Interface changes in a minibinder against a DUF3168 protein

The site on this Bacteroides DUF3168 domain-containing protein is a surface of strands and loops where hydrophobic side chains lie beside acidic ones. A binder has to cover the nonpolar patches while leaving nearby charges with either water or a polar partner.

Target sequence: MKYSDYAIMNDMRATLLADGRIKDLIGEKISPIIIPGETEGDAVYYGSYGLKSEHTKHGIYSYSMHVAYSVVSDDCDRMNEIAWLIVEALSGEFETPHIRVSVEDKDEMSQDGKFIKSIDFLVTW

Starting binder, 64 residues in two helices: SEKERRRRSLIRQAEDLIEQAEGLSDEVDEAAKITGDEEAWIKLARKIVRLMVALIVVNNGLAQ

Predicted complex (target, then binder):
Amino acid sequence: MKYSDYAIMNDMRATLLADGRIKDLIGEKISPIIIPGETEGDAVYYGSYGLKSEHTKHGIYSYSMHVAYSVVSDDCDRMNEIAWLIVEALSGEFETPHIRVSVEDKDEMSQDGKFIKSIDFLVTW
Amino acid sequence: SEKERRRRSLIRQAEDLIEQAEGLSDEVDEAAKITGDEEAWIKLARKIVRLMVALIVVNNGLAQ
């Protein structure tokens, strides 16, 4: 195993925190769904599921998982802007280590007057 | 009061979300019938994550 799901989750969050456009909109309010940190203003919550390993004929591991990022805002346009920036910042193919991140699903809902955009990424490495 | 009416609304929202979570038992049963159907299990997990985020929103409202 060359790279853990935990390390990838940390790298994805760190990528968002290093993006000045995202930081201007939500600051550091990016917290895990299981330990949500911020209660005021626009915020982002994330989690992972469906970790799967693949074995080749040489016994080499290939991994995949789903990573959900959910944007909460009381303004629909801000919700969509933050979501778009997250997709732009996280999507791609990276080489050190080799990781592919792609959008697999998006959905919108509302709760208590808040707009919620949920983005499901498929992450392979 | 406005505050008390707001609180009752949030509690009702939480009750509705719990009912949605209870309804997932049928989807668990359906996914279990299809051995190795990763897509069905991923769709279920996705719904669970969305319910968890909705509950965060309700809880934040209760905390004011």

All structures and binding outcomes here are computed, and none has been tested experimentally. Helix 2 of the binder supplies most contacts, while helix 1 reaches target Q111 and D112. Each trial makes three changes to the baseline, the best design so far, and they carry forward only if it improves.

Trial 1 makes Q13K, E19K and R50Y, and the modeled complex suggests much looser binding. Tyrosine keeps the packing at position 50 but loses arginine's salt bridges to target D105 and D107. Binder K13 trades hydrogen bonds to target Q111 and D112 for a salt bridge to the latter. Either exchange could be costly, whereas position 19 has no steady contact.

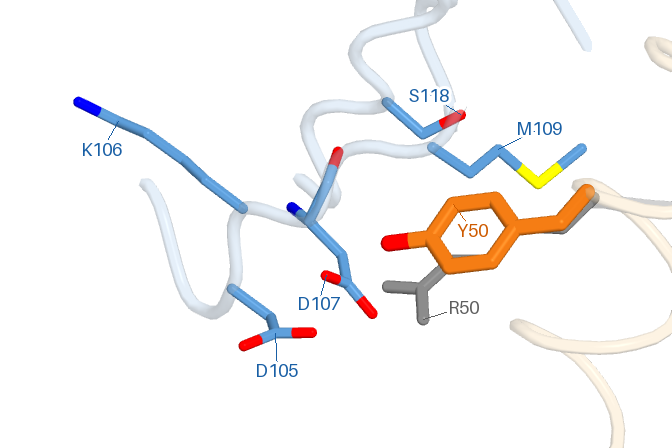
R50Y, old side chain gray and new orange, beside target D105, D107 and M109 in blue. Here and below, any dashes link polar atoms that lie close in one sampled model; the discussion ignores those that don't recur across predictions.

In trial 2, the L10H, E38L and I56N variant's predicted affinity falls sharply. Binder L38 cannot keep the salt bridge to target K52. Binder H10 and N56 gain hydrogen bonds, but N56 puts an amide against nonpolar target I33 and P36, which probably suit isoleucine better.

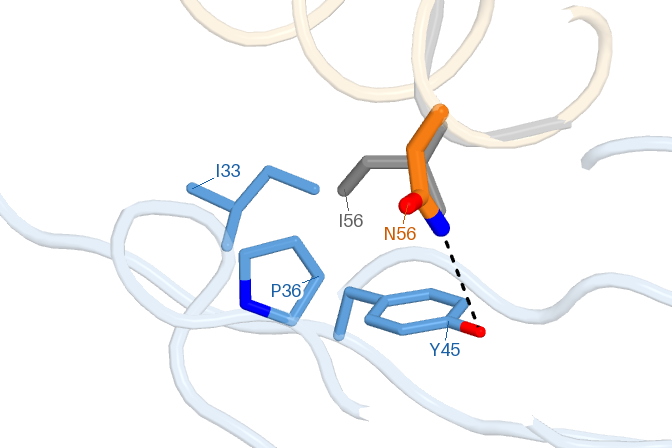
I56N beside target I33, P36 and Y45.

Swapping in Q13R, A45N and V53L in trial 3 is expected to leave a much weaker binder. Binder N45 still meets target Y49, and the larger L53 exchanges target I116 for Y45 and M109. Binder positions 6, 10, 13 and 17 all lose contacts, suggesting that helix 1 disengages.

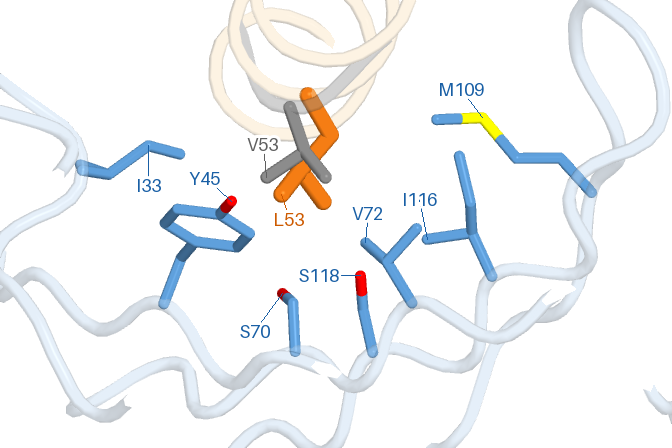
V53L among target I33, Y45, M109 and I116.

For Q13K, D29E and R50L in trial 4, modeling suggests far looser binding. Leucine replaces the salt bridges at position 50 with packing that extends to target M109 and I116. Binder K13 again gives up glutamine's hydrogen bonds, R6 and L10 release target D112, and binder E29 makes no lasting contact. The cost cannot be assigned to one change.

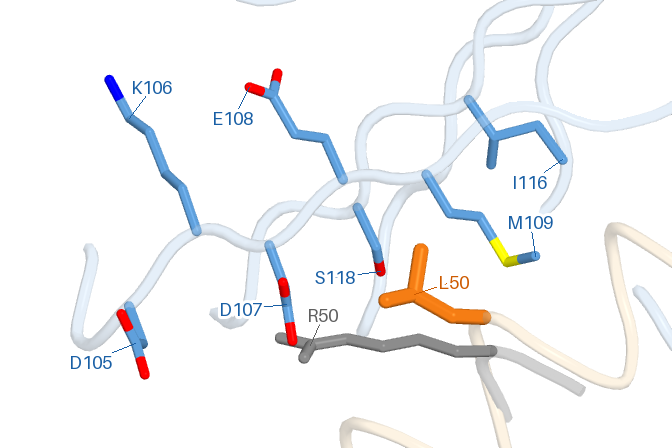
R50L beside target D107, E108, M109 and I116.

The L17Y, R50T and M52F variant of trial 5 has much lower computed affinity. Binder Y17 adds a hydrogen bond to target Q111, binder T50 substitutes hydrogen bonds for salt bridges, and F52 stays against target I33. Meanwhile binder Q13 loses target D112, which may offset the new contacts.

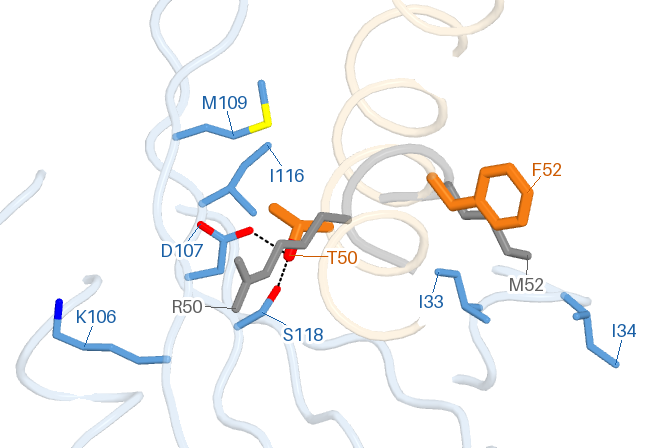
R50T and M52F near target I33, D107 and S118.

Introducing Q13E, A45V and R46I in trial 6 is predicted to weaken the binder greatly. No reliable bound arrangement emerges, so the new contacts are unknown. Isoleucine cannot reproduce arginine's salt bridges to target E104 and D120, and glutamate may be repelled by target D112.

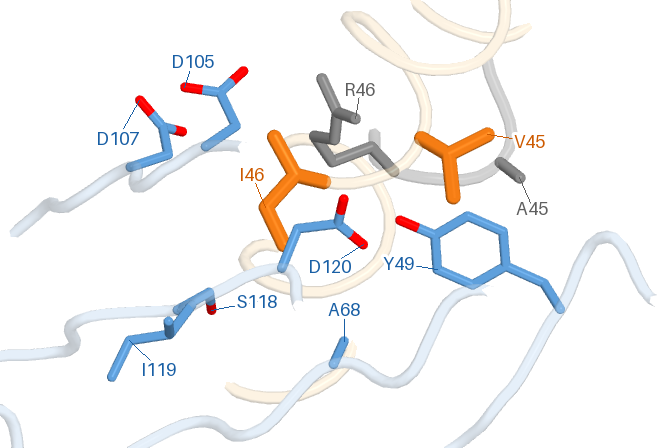
R46I and A45V with target Y49, D105 and D120.

Trial 7 makes L17E, A45I and V49I, and modeling points to much looser binding. The binder's placement is uncertain. Its original A45 and V49 both rest on target Y49, where added bulk might not fit, and glutamate brings charge where leucine met target Q111.

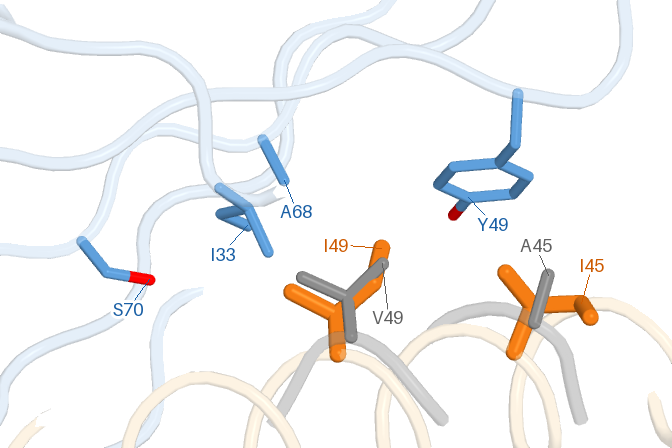
V49I and A45I with target I33, Y49 and A68.

With L10P, A45V and R46H in trial 8, predicted affinity drops steeply. Binder V45 retains target Y49. Histidine forms hydrogen bonds to target D105 and S118 but, being mostly neutral, loses arginine's salt bridges. Proline abandons target D112 and may distort helix 1.

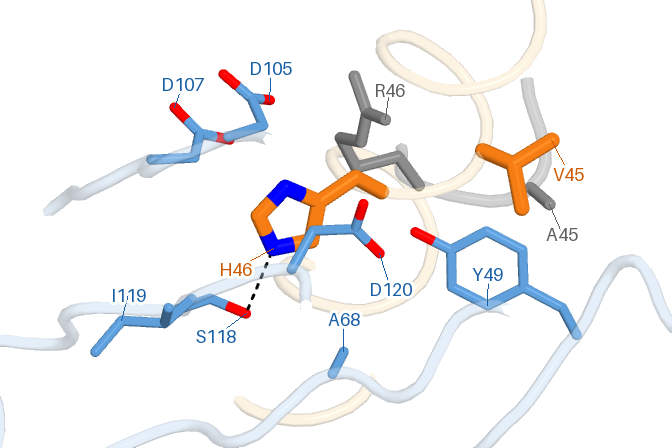
R46H and A45V near target Y49, D105, S118 and D120.

Substituting Q13H, I42V and A45Y in trial 9 is expected to give a far weaker binder. The shorter binder V42 keeps target H66 but loses target Y49, which the new tyrosine still touches. Helix 1 loses its contacts with target Q111 and D112, plausibly a major cost.

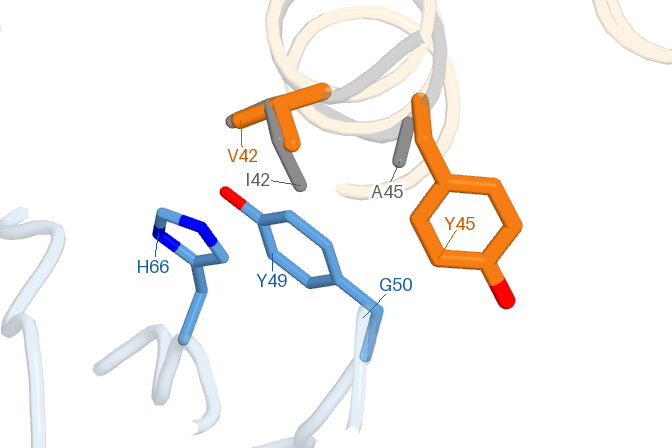
I42V and A45Y beside target Y49, G50 and H66.

Trial 10 makes I34V, A45S and G61A, and the modeled complex suggests tighter binding, so this becomes the baseline. Serine stays small against target Y49, which binder R46 now also contacts. Binder V34 has no steady partner, and A61 only grazes target D112. Replacing glycine with alanine may stabilize helix 2, but the contacts do not settle the cause.

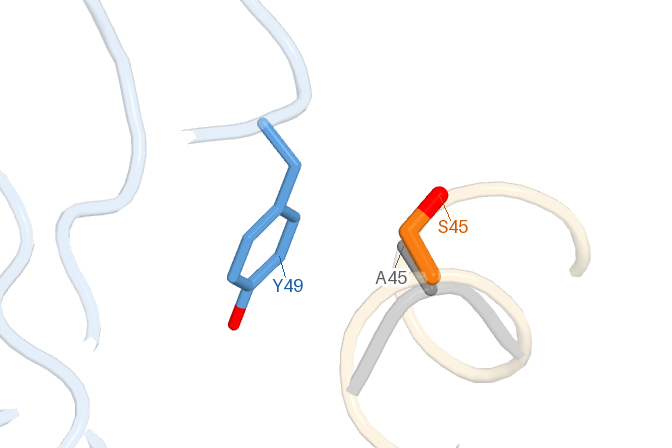
A45S against target Y49.

In trial 11, the I42D, V49L and A61M variant's computed affinity decreases greatly. Binder L49 adds target I33, while binder M61 remains peripheral. Aspartate gains a salt bridge to target K52 but loses target H66, and placing its charge against target Y49 may be unfavorable.

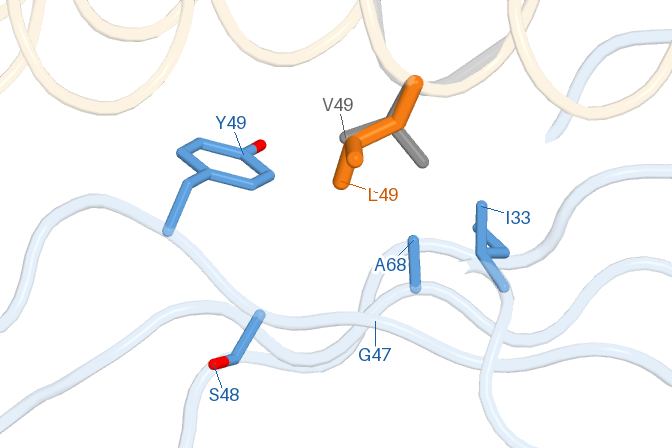
V49L near target I33, Y49 and A68.

Swapping in S45V, R46H and V53I in trial 12 is predicted to leave a much weaker binder. Valine keeps target Y49 and isoleucine adds target Y45 and M109, but histidine loses the salt bridge to target E104. The extra packing apparently cannot compensate for losses elsewhere.

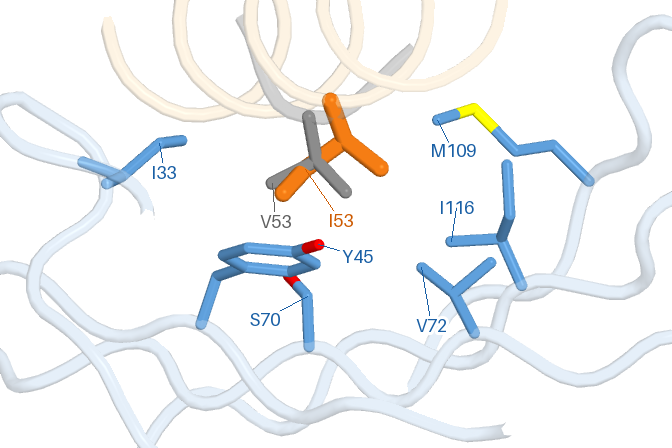
V53I among target I33, Y45, M109 and I116.

For E38W, I42A and A54H in trial 13, modeling suggests far looser binding. Without a dependable structure, the cause is uncertain. Alanine probably sacrifices packing against target Y49 and H66, and histidine may crowd target Q111.

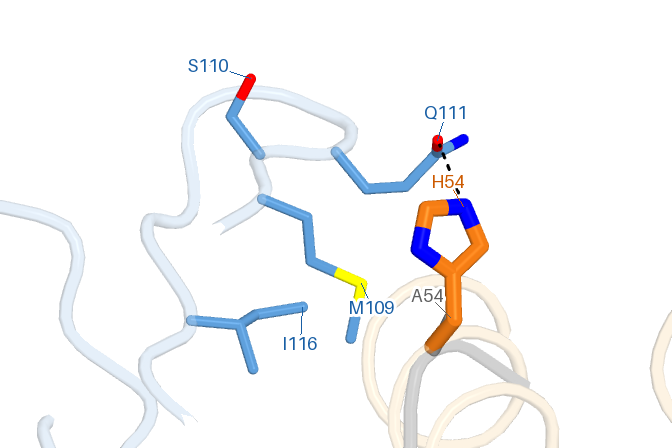
A54H with target M109, Q111 and I116.

The L10R, A61K and A63R variant of trial 14 has lower predicted affinity. None of the added positive charges forms a salt bridge with the target: the arginines lack steady contacts, and lysine merely brushes target D112. Binder R6 and Q13 lose polar contacts, which may explain the decline.

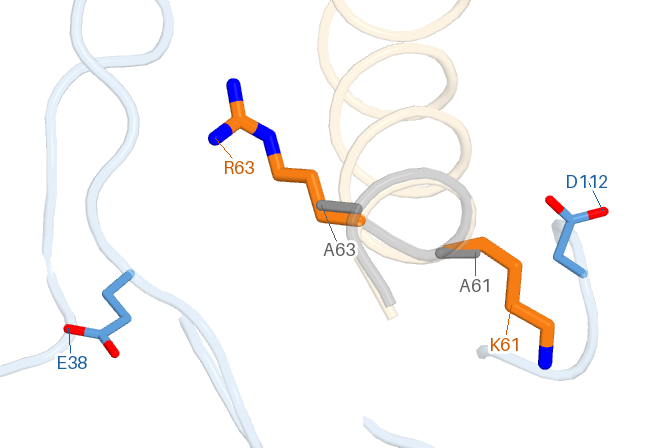
A61K and A63R with target E38 and D112.

Introducing L17A, I42F and V49P in trial 15 is expected to weaken the binder severely. The complex cannot be modeled with confidence. Proline likely disrupts helix 2 where valine met target Y49, while alanine shortens the side chain that reached target Q111.

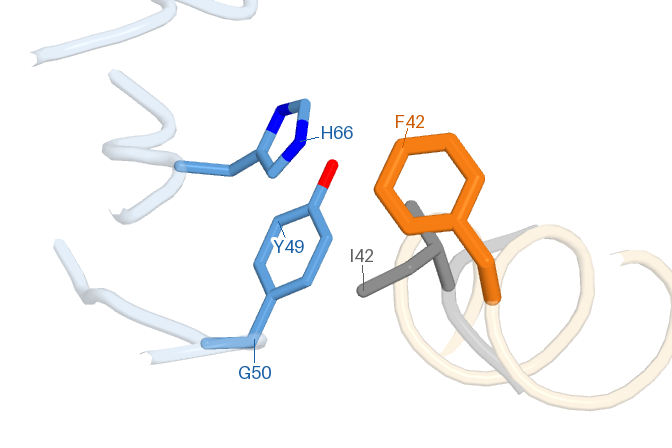
I42F with target Y49, G50 and H66.

Trial 16 makes R50N, V53N and V58E, and modeling indicates much looser binding. Again the placement is unreliable. The changes remove a positive charge beside target D105, D107 and D120 and replace both valines with polar groups, probably a poor match for target I33 and I116 around binder position 53.

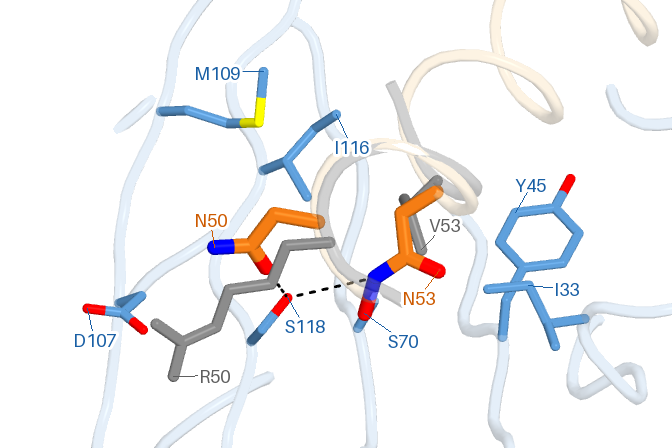
R50N and V53N with target I33, D107 and I116.

With R50H, A54V and V58L in trial 17, computed affinity falls substantially. Histidine exchanges salt bridges for a hydrogen bond to target S118, and valine adds target M109. Binder L58 and Q13 both lose target Q111, perhaps because the larger side chains disturb the fit there.

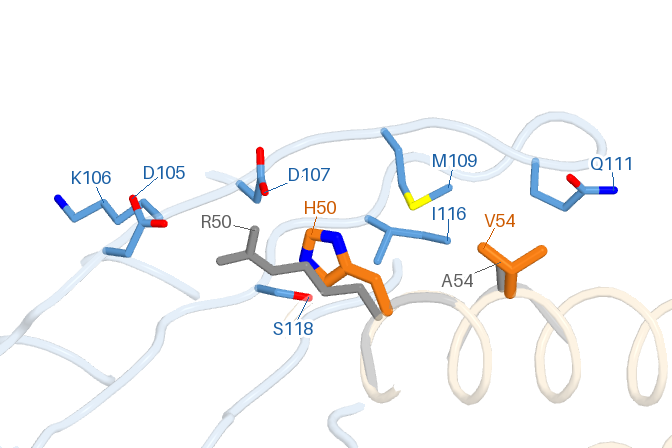
R50H and A54V near target D107, M109, Q111 and S118.

Swapping in S25A, L44K and R50L in trial 18 is predicted to give a stronger binder, which becomes the baseline. Binder A25 and K44 make no steady target contact. Leucine gives up salt bridges to lie against target D107, E108, M109 and I116. Binder W41, V49 and A54 gain packing, although Q13 loses target D112. Broader nonpolar contact may repay the lost charge pairs. R50L makes the same contacts in trial 4, so the opposite outcomes presumably reflect the accompanying changes or the different baseline.

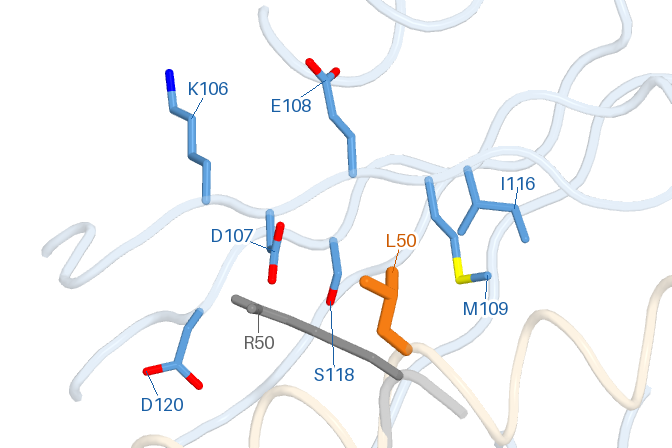
R50L against target D107, E108, M109 and I116.

The best design overall carries S25A, I34V, L44K, A45S, R50L and G61A. It has a confidently modeled interface and is predicted to bind better than the starting design.

Final sequence: SEKERRRRSLIRQAEDLIEQAEGLADEVDEAAKVTGDEEAWIKKSRKIVLLMVALIVVNNALAQ

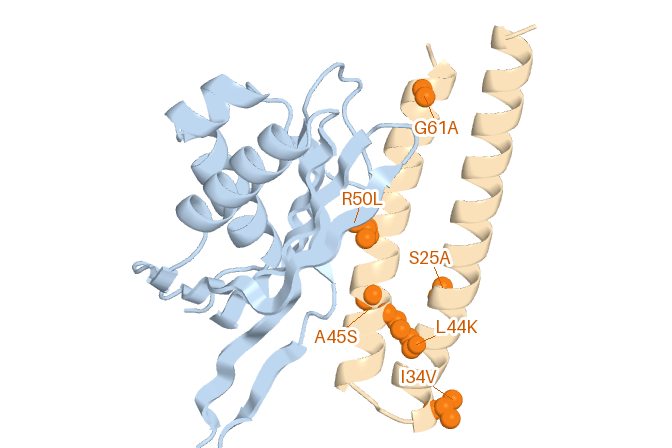
The final complex, with the target pale blue, the binder pale orange and changed side chains as orange spheres.

The predictions favor a hydrophobic face on helix 2, with binder V49, L50, M52, V53, I56 and V57 covering target I33, P36, Y45, Y49, V72, M109 and I116, and binder I42 against target H66. Beside that face, they favor arginine at 46 for target E104, D105 and D120, and glutamate at 38 for target K52. Position 50 can use arginine for charge pairing or, in a suitable background, leucine for packing. Small side chains appear to suit binder positions 45 and 54, while binder R6, Q13 and L17 hold helix 1 against target Q111 and D112.

The predictions disfavor prolines within the helices, bulk at binder position 45, polar replacements at 42, 53 or 56, and loss of binder Q13 or R46. Because every change is tested alongside others, these preferences are inferred from combinations.